The target was a DUF4164 domain-containing protein from Phyllobacteriaceae.

Target sequence: MAPVTEDALDRLRRRYEELGEVIDELTDTMARSSSATESVLEPELIRARKELASVVERLRSLSGESSS

Starting antibody Fv, with heavy (HC) and light (LC) chains each numbered sequentially: VH: EVQLVESGPALVKPTQTLTLTCSFSGFSLSRSAFDISWIRQPPGKALEWLALIMDLGDSSYITYSSSLKTRLTISKDTSKSQVVLTMTNMDPVDTATYYCARARYRRGGSGLFMDLWGRGTLVTVSS VL: QPVLTQPPSASGTPGQRVTISCSGSSSSRSWFYFSWYQQVPGTAPKLLIYGDNNRPSGVPDRFSGSKSATSASLAISGLQSEDEADYYCAAPVFSSPSEWVFGGGTKLTVL

Co-folded model of the target and the binder:
Amino acid sequence: MAPVTEDALDRLRRRYEELGEVIDELTDTMARSSSATESVLEPELIRARKELASVVERLRSLSGESSS
Amino acid sequence: EVQLVESGPALVKPTQTLTLTCSFSGFSLSRSAFDISWIRQPPGKALEWLALIMDLGDSSYITYSSSLKTRLTISKDTSKSQVVLTMTNMDPVDTATYYCARARYRRGGSGLFMDLWGRGTLVTVSS
Amino acid sequence: QPVLTQPPSASGTPGQRVTISCSGSSSSRSWFYFSWYQQVPGTAPKLLIYGDNNRPSGVPDRFSGSKSATSASLAISGLQSEDEADYYCAAPVFSSPSEWVFGGGTKLTVL
Repeated sequence: MAPVTEDALDRLRRRYEELGEVIDELTDTMARSSSATESVLEPELIRARKELASVVERLRSLSGESSS
Repeated sequence: EVQLVESGPALVKPTQTLTLTCSFSGFSLSRSAFDISWIRQPPGKALEWLALIMDLGDSSYITYSSSLKTRLTISKDTSKSQVVLTMTNMDPVDTATYYCARARYRRGGSGLFMDLWGRGTLVTVSS
Repeated sequence: QPVLTQPPSASGTPGQRVTISCSGSSSSRSWFYFSWYQQVPGTAPKLLIYGDNNRPSGVPDRFSGSKSATSASLAISGLQSEDEADYYCAAPVFSSPSEWVFGGGTKLTVL
């Protein structure tokens, strides 16, 4: 794991924004899709949400205190 | 059309545990419906954030207000399209309208925000 | 202790522009992604602005948001009598004990 830097925080912030777009796009696509297509896309949505949660936790950790 | 509805007791005695349910209707609830935040508002006072639950499939990412985290538990029941908040050791200062709200992300680097709110439910804590 | 500070009140006359401030106590890196909520007395809050400056569908373009280093601002141009309400800013707090925070609220009176 790389040490904390201004660049690390900026990369995490940009990734947070990118994941928001991915989640929004997948959610919109699934709302218009057949149940078969929805089943294919659901794992992708879950992976994106898991990564987003990880990014949020890393941002909170690098900012001083853990969420617990 | 999408609706969120809070339910729970209107009256709670001091020291009791409050249980509130947020129910979702009017849409498919599989993804964004389980990103739910609880917010309260004492009469005539400001909004106070309580908790967030984000659905990760077979697990959840949960955060609590740091000042209240020892008293709060949030969980989901996907089969009932519900999110449940419990708050232990209620006190008269906890009298408030309790809201559930849908938390969302949008394109353009939006961060997290609450785009849909329930009408709220008033909980009075009194002997 | 992260806090979002708003003036407790603001006022204006119809047609004027009013600005409501929201000042954070944390570093500027922690206060990205402000959102603003309108609450008409007796009703639930309603989203006005998200992601610092984006309007959701259905919100008039006379509402606008902006952000600087540690603060955010809501501007209402062409003030109308129905804009009389309470206004709250909010943001996640990433630079101190983590929580989502609302400002104290601003009561806007239209004279």

Every structure and outcome here was computed, and none was measured at the bench.

The first step made two changes to the starting template, HC Y105→P and LC S98→P. The tyrosine had rested against target residues Y16, G20 and L52, while the serine had no stable partner. Predicted affinity fell sharply, and the complex could no longer be modelled with confidence. Proline may have both removed a useful ring and distorted the loops.

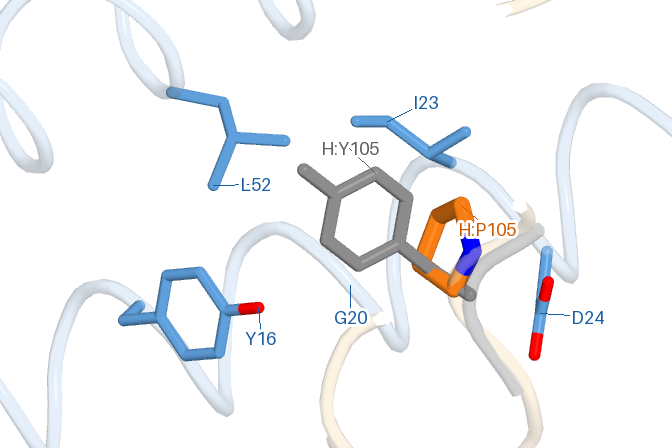
HC Y105→P, with the old side chain in gray, the new one in orange, and target Y16, G20 and L52 in blue. Each close-up shows one of several predicted models, with close polar atoms joined by dashes; the text counts only contacts that most of the models share.

Next came LC P92→G and LC P97→L, replacing prolines that had no lasting hold on the target. Computed binding went down. The leucine reached target L52 and V56, but HC Y105 slipped off target Y16 and LC F94 off target L59. Losing both prolines perhaps made the loop too flexible.

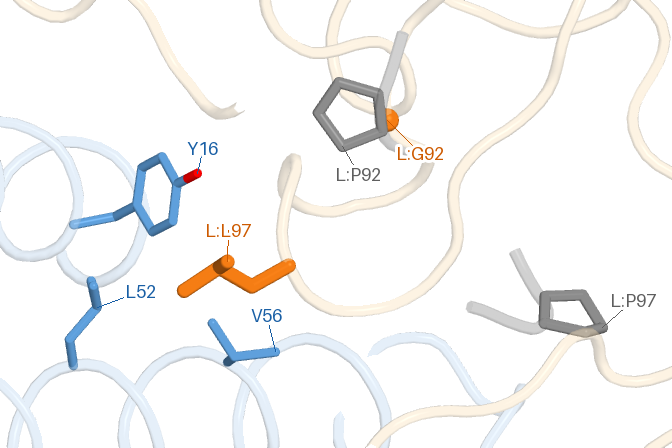
LC P97→L and LC P92→G near target Y16, L52 and V56, with the old binder laid onto the new pose.

Step three paired HC M54→L with HC L112→V. The methionine had packed against target R49 and L52, and the leucine had grazed target Y16. The modelled interface deteriorated badly. The valine still grazed that tyrosine, but HC L54 only brushed target R49, suggesting that a branched side chain lacked methionine's reach.

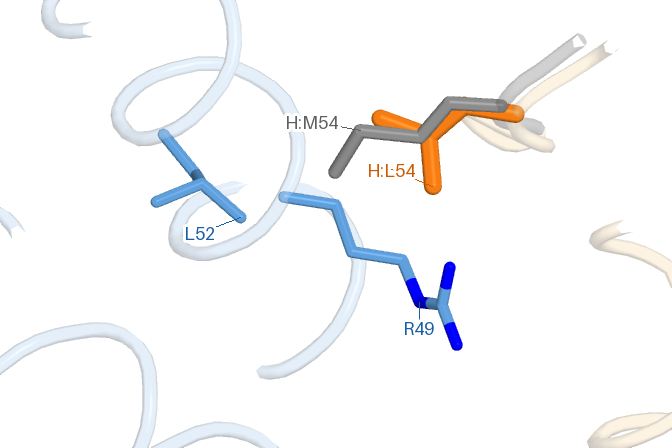
HC M54→L beside target R49 and L52.

HC Y105→F and HC R107→S followed, both in CDR-H3. The tyrosine had covered target Y16, G20 and L52, while the arginine had touched target E21 and formed salt bridges with target D24 and D28. Predicted affinity decreased. The binder shifted, phenylalanine kept only target L52, and serine lost the salt bridges. The missing hydroxyl, the missing charge or both could have been responsible.

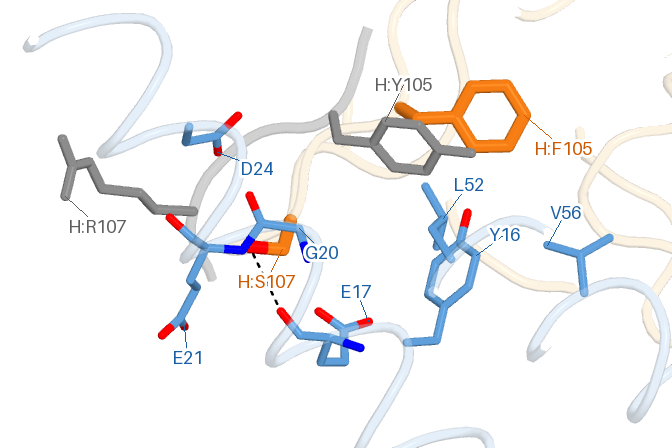
HC R107→S and HC Y105→F with target Y16, E21, D24 and L52.

Step five combined HC R107→L, at that salt-bridging arginine, with LC F94→I, where the ring had leaned on target L59 and R60. Computed binding went down steeply. The leucine found no stable partner, the isoleucine kept only target L59, and HC R106 lost its bridge to target D24. A hydrophobic side chain probably suited that acidic patch poorly.

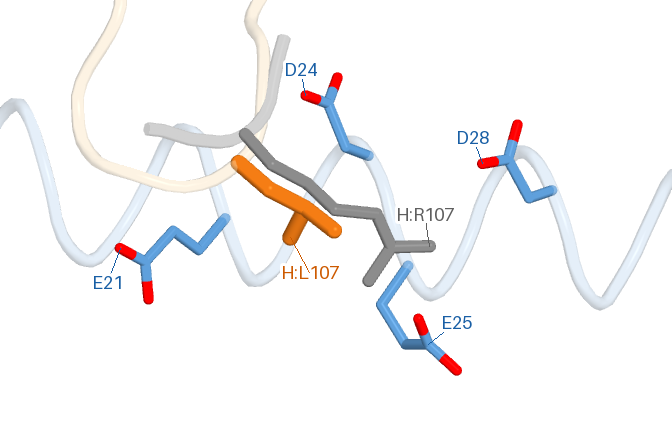
HC R107→L facing target E21, D24, E25 and D28.

The sixth step tried HC L56→W and LC S98→E. The leucine had sat against target R49, K50 and A53, while the serine was unengaged. Predicted affinity fell. Tryptophan kept the same partners and glutamate gained none, so the contacts did not explain the decline.

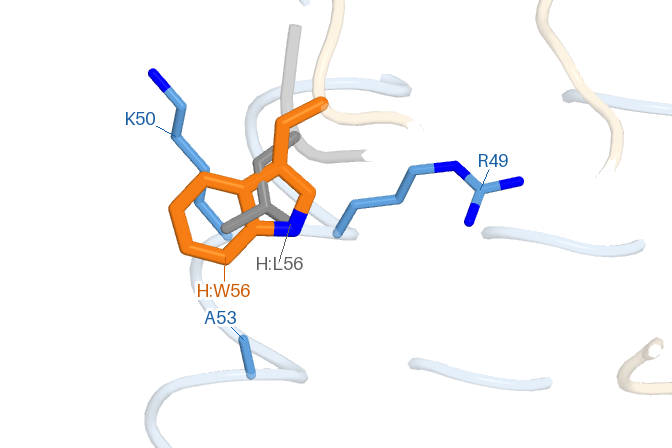
HC L56→W against target R49, K50 and A53.

Then came HC G109→L and LC Y33→F. The glycine had skimmed target E17, while the tyrosine had hydrogen-bonded to it and packed against both it and target Y16. The modelled interface deteriorated. In a shifted pose, the leucine made a backbone hydrogen bond to target Y16, but the phenylalanine held nothing. The tyrosine's hydroxyl may have anchored its ring.

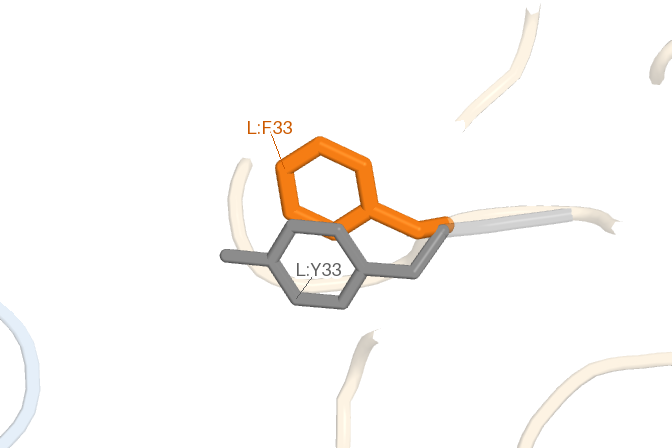
LC Y33→F, with the old binder laid onto the new pose.

Step eight introduced HC R106→Y and LC S95→D. The arginine had formed a salt bridge with target D24, and the serine had just reached target S63. Predicted affinity decreased. The aspartate gained a backbone hydrogen bond to target S63, but the salt bridge vanished and the binder moved, taking HC Y105 off target Y16 and L52. The charge pair had plausibly helped position CDR-H3.

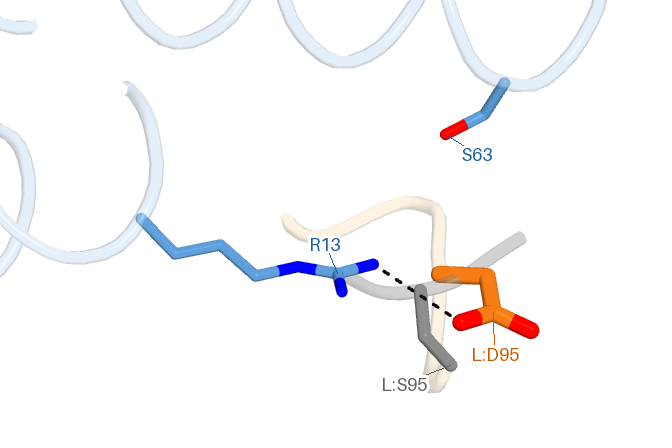
LC S95→D near target R13 and S63, with the old binder laid onto the new pose.

LC R29→W and LC S95→H replaced an arginine bridged to target E6 and the serine near target S63. Computed binding stayed about level, and the template was kept. The salt bridge disappeared, histidine made only glancing contacts, and LC P97 settled onto target V56 and L59. Either the bridge mattered little or the new packing offset its loss.

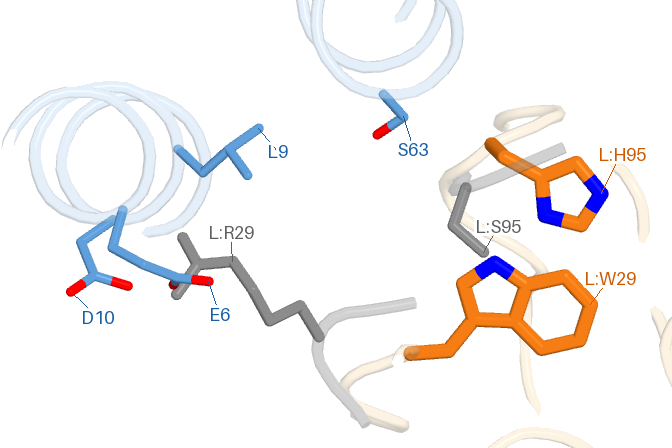
LC S95→H and LC R29→W with target E6, L9, D10 and S63.

Step ten tested HC M54→D and LC F94→V. The methionine had lain against target R49 and L52, the phenylalanine against target L59 and R60. Predicted affinity fell a long way, and no reliable binding pose emerged. Removing two large hydrophobic side chains probably cost too much packing.

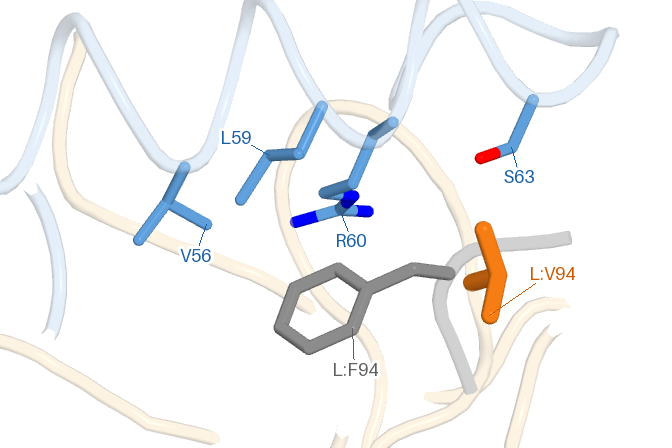
LC F94→V near target L59 and R60, with the variant laid onto the earlier pose.

HC Y61→W and HC G108→S came next. The tyrosine had covered target A53 and V56 and hydrogen-bonded to target E57 and R60, while the glycine had no regular partner. Computed binding went down. Tryptophan kept the packing without the hydrogen bonds, and serine grazed target E21. The pose also shifted and HC R107 lost its bridge to target D24, hinting that the hydroxyl had helped orient the binder.

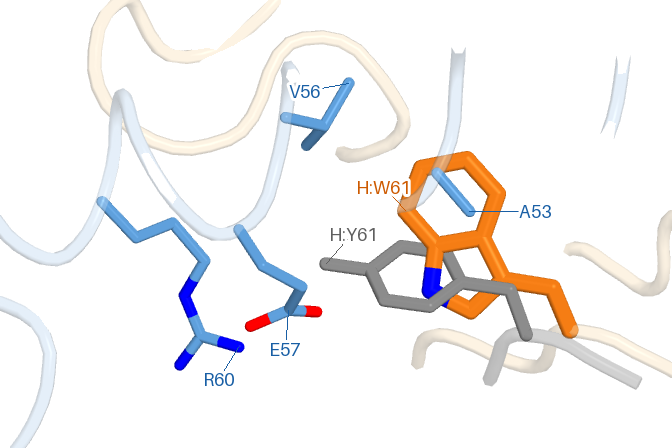
HC Y61→W beside target A53, V56, E57 and R60.

Step twelve combined LC F32→Y and LC P97→L. The phenylalanine had rested on target R13, and the proline had no consistent contact. Predicted affinity rose, and this design became the template. Tyrosine kept the packing and added a hydrogen bond to target R13, while leucine nestled against target Y16 and V56. Either could have helped. The same leucine had featured in step two's decline, so its companion change apparently mattered.

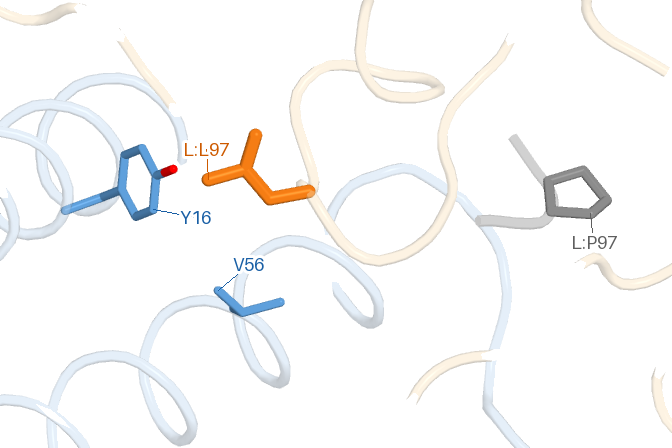
LC P97→L near target Y16 and V56, with the old binder laid onto the new pose.

HC Y61→D and HC R107→Y were made on the new template. There the tyrosine had contacted target A53, V56 and E57, and the arginine had bridged to target D24, E25 and D28. The modelled interface deteriorated severely. Aspartate scarcely reached target A53, and the new tyrosine kept only target E21. Lost packing and lost charge pairing likely both contributed.

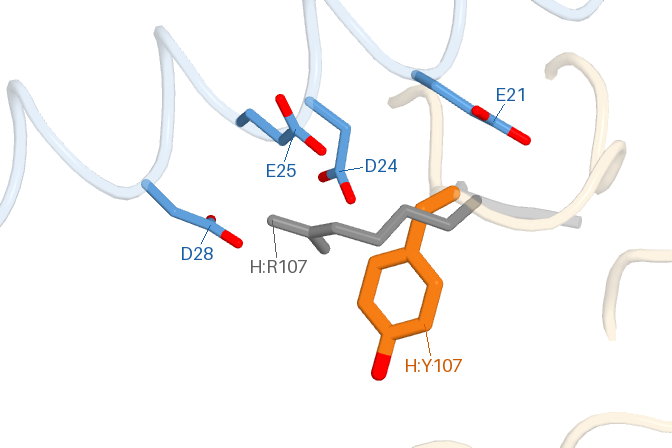
HC R107→Y facing target E21, D24, E25 and D28.

Step fourteen brought HC A33→G and LC S98→Y. The alanine had lightly touched target R49, and the serine target V56 and R60. Computed binding went up, and both changes joined the template. Glycine made a backbone hydrogen bond to target T27, neighbouring HC F34 engaged target T27 and R49, and tyrosine packed against target V56. Dropping a methyl group may have let CDR-H1 come closer while the ring added hydrophobic contact.

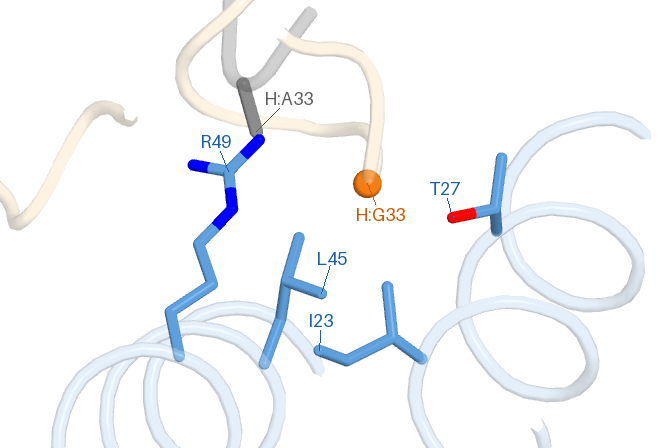
HC A33→G near target T27 and R49, with the old binder laid onto the new pose.

HC G33→A and LC L97→P then restored two starting residues. The glycine had bonded to target T27, and the leucine had by now packed against target R13, Y16 and L59. Predicted affinity decreased. Proline still found target Y16, V56 and L59, but alanine lost the hydrogen bond and HC F34 left target T27. That suggested a role for the glycine, though the changes were not tested separately.

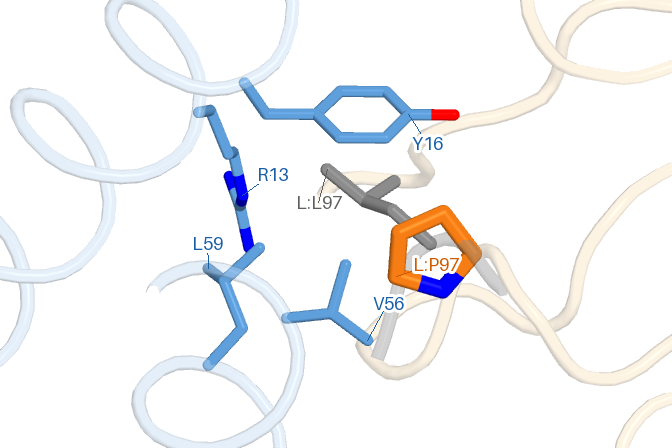
LC L97→P among target R13, Y16, V56 and L59.

Step sixteen joined HC M54→D with LC S95→V. The methionine had packed against target R49 and L52, and the serine had hydrogen-bonded to target E65 and the backbone of target R60. Computed binding went down. Valine traded those bonds for packing against target S63, and aspartate only brushed target R49. An opposite charge seemed no substitute for methionine's length.

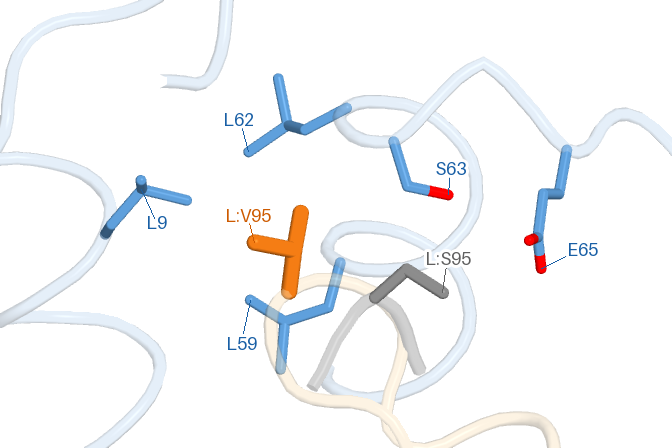
LC S95→V near target L59, S63 and E65.

Step seventeen tried HC L56→Q and LC S96→W. The leucine had leaned on target R49 and K50, the serine on target R60. Predicted affinity fell sharply. Glutamine bonded to the backbone of target R49, and tryptophan spread across target Y16, L59, R60 and S63. However, HC S32, HC G33 and HC F34 lost contacts with target R49 or T27, so the local gains may have come at CDR-H1's expense.

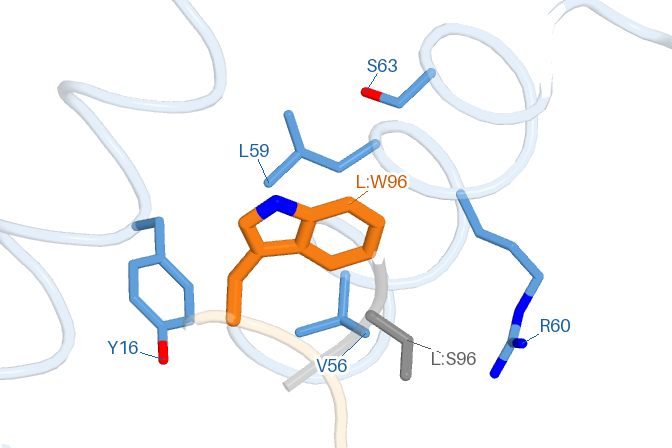
LC S96→W near target Y16, L59 and R60, with the old binder laid onto the new pose.

The best design was therefore the template from step fourteen, carrying HC A33→G, LC F32→Y, LC P97→L and LC S98→Y. Its predicted affinity was far above the start's, and its interface was modelled with confidence.

Final design: VH: EVQLVESGPALVKPTQTLTLTCSFSGFSLSRSGFDISWIRQPPGKALEWLALIMDLGDSSYITYSSSLKTRLTISKDTSKSQVVLTMTNMDPVDTATYYCARARYRRGGSGLFMDLWGRGTLVTVSS VL: QPVLTQPPSASGTPGQRVTISCSGSSSSRSWYYFSWYQQVPGTAPKLLIYGDNNRPSGVPDRFSGSKSATSASLAISGLQSEDEADYYCAAPVFSSLYEWVFGGGTKLTVL

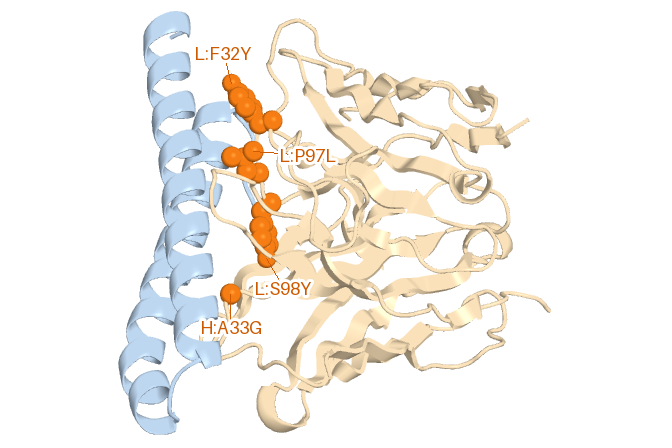
The final complex, with the target in pale blue, the binder in pale orange and the changed side chains as orange spheres.

Overall, the predictions favored positive charge opposite target D24 and D28, supplied in the final model by HC R104 and HC R106. They also favored keeping HC R107, since every design that replaced it fared worse. Hydrophobic packing came from a long methionine at HC 54 against target R49 and L52, and from leucine at HC 56. Tyrosine appeared to suit HC 105, over target Y16, G20 and L52, as well as HC 61 and LC 33, where it combined packing with hydrogen bonds to target E57 and E17, respectively.

The computed gains came in pairs: tyrosine at LC 32 with leucine at LC 97, around target R13 and Y16, and glycine at HC 33 near target T27 with tyrosine at LC 98 on target V56. Because every step changed two residues, single-position preferences remained inferences. With that caveat, the predictions argued against removing CDR-H3's arginines, shortening HC M54, replacing the interface tyrosines, or adding bulk that won local contacts while another loop lost its hold.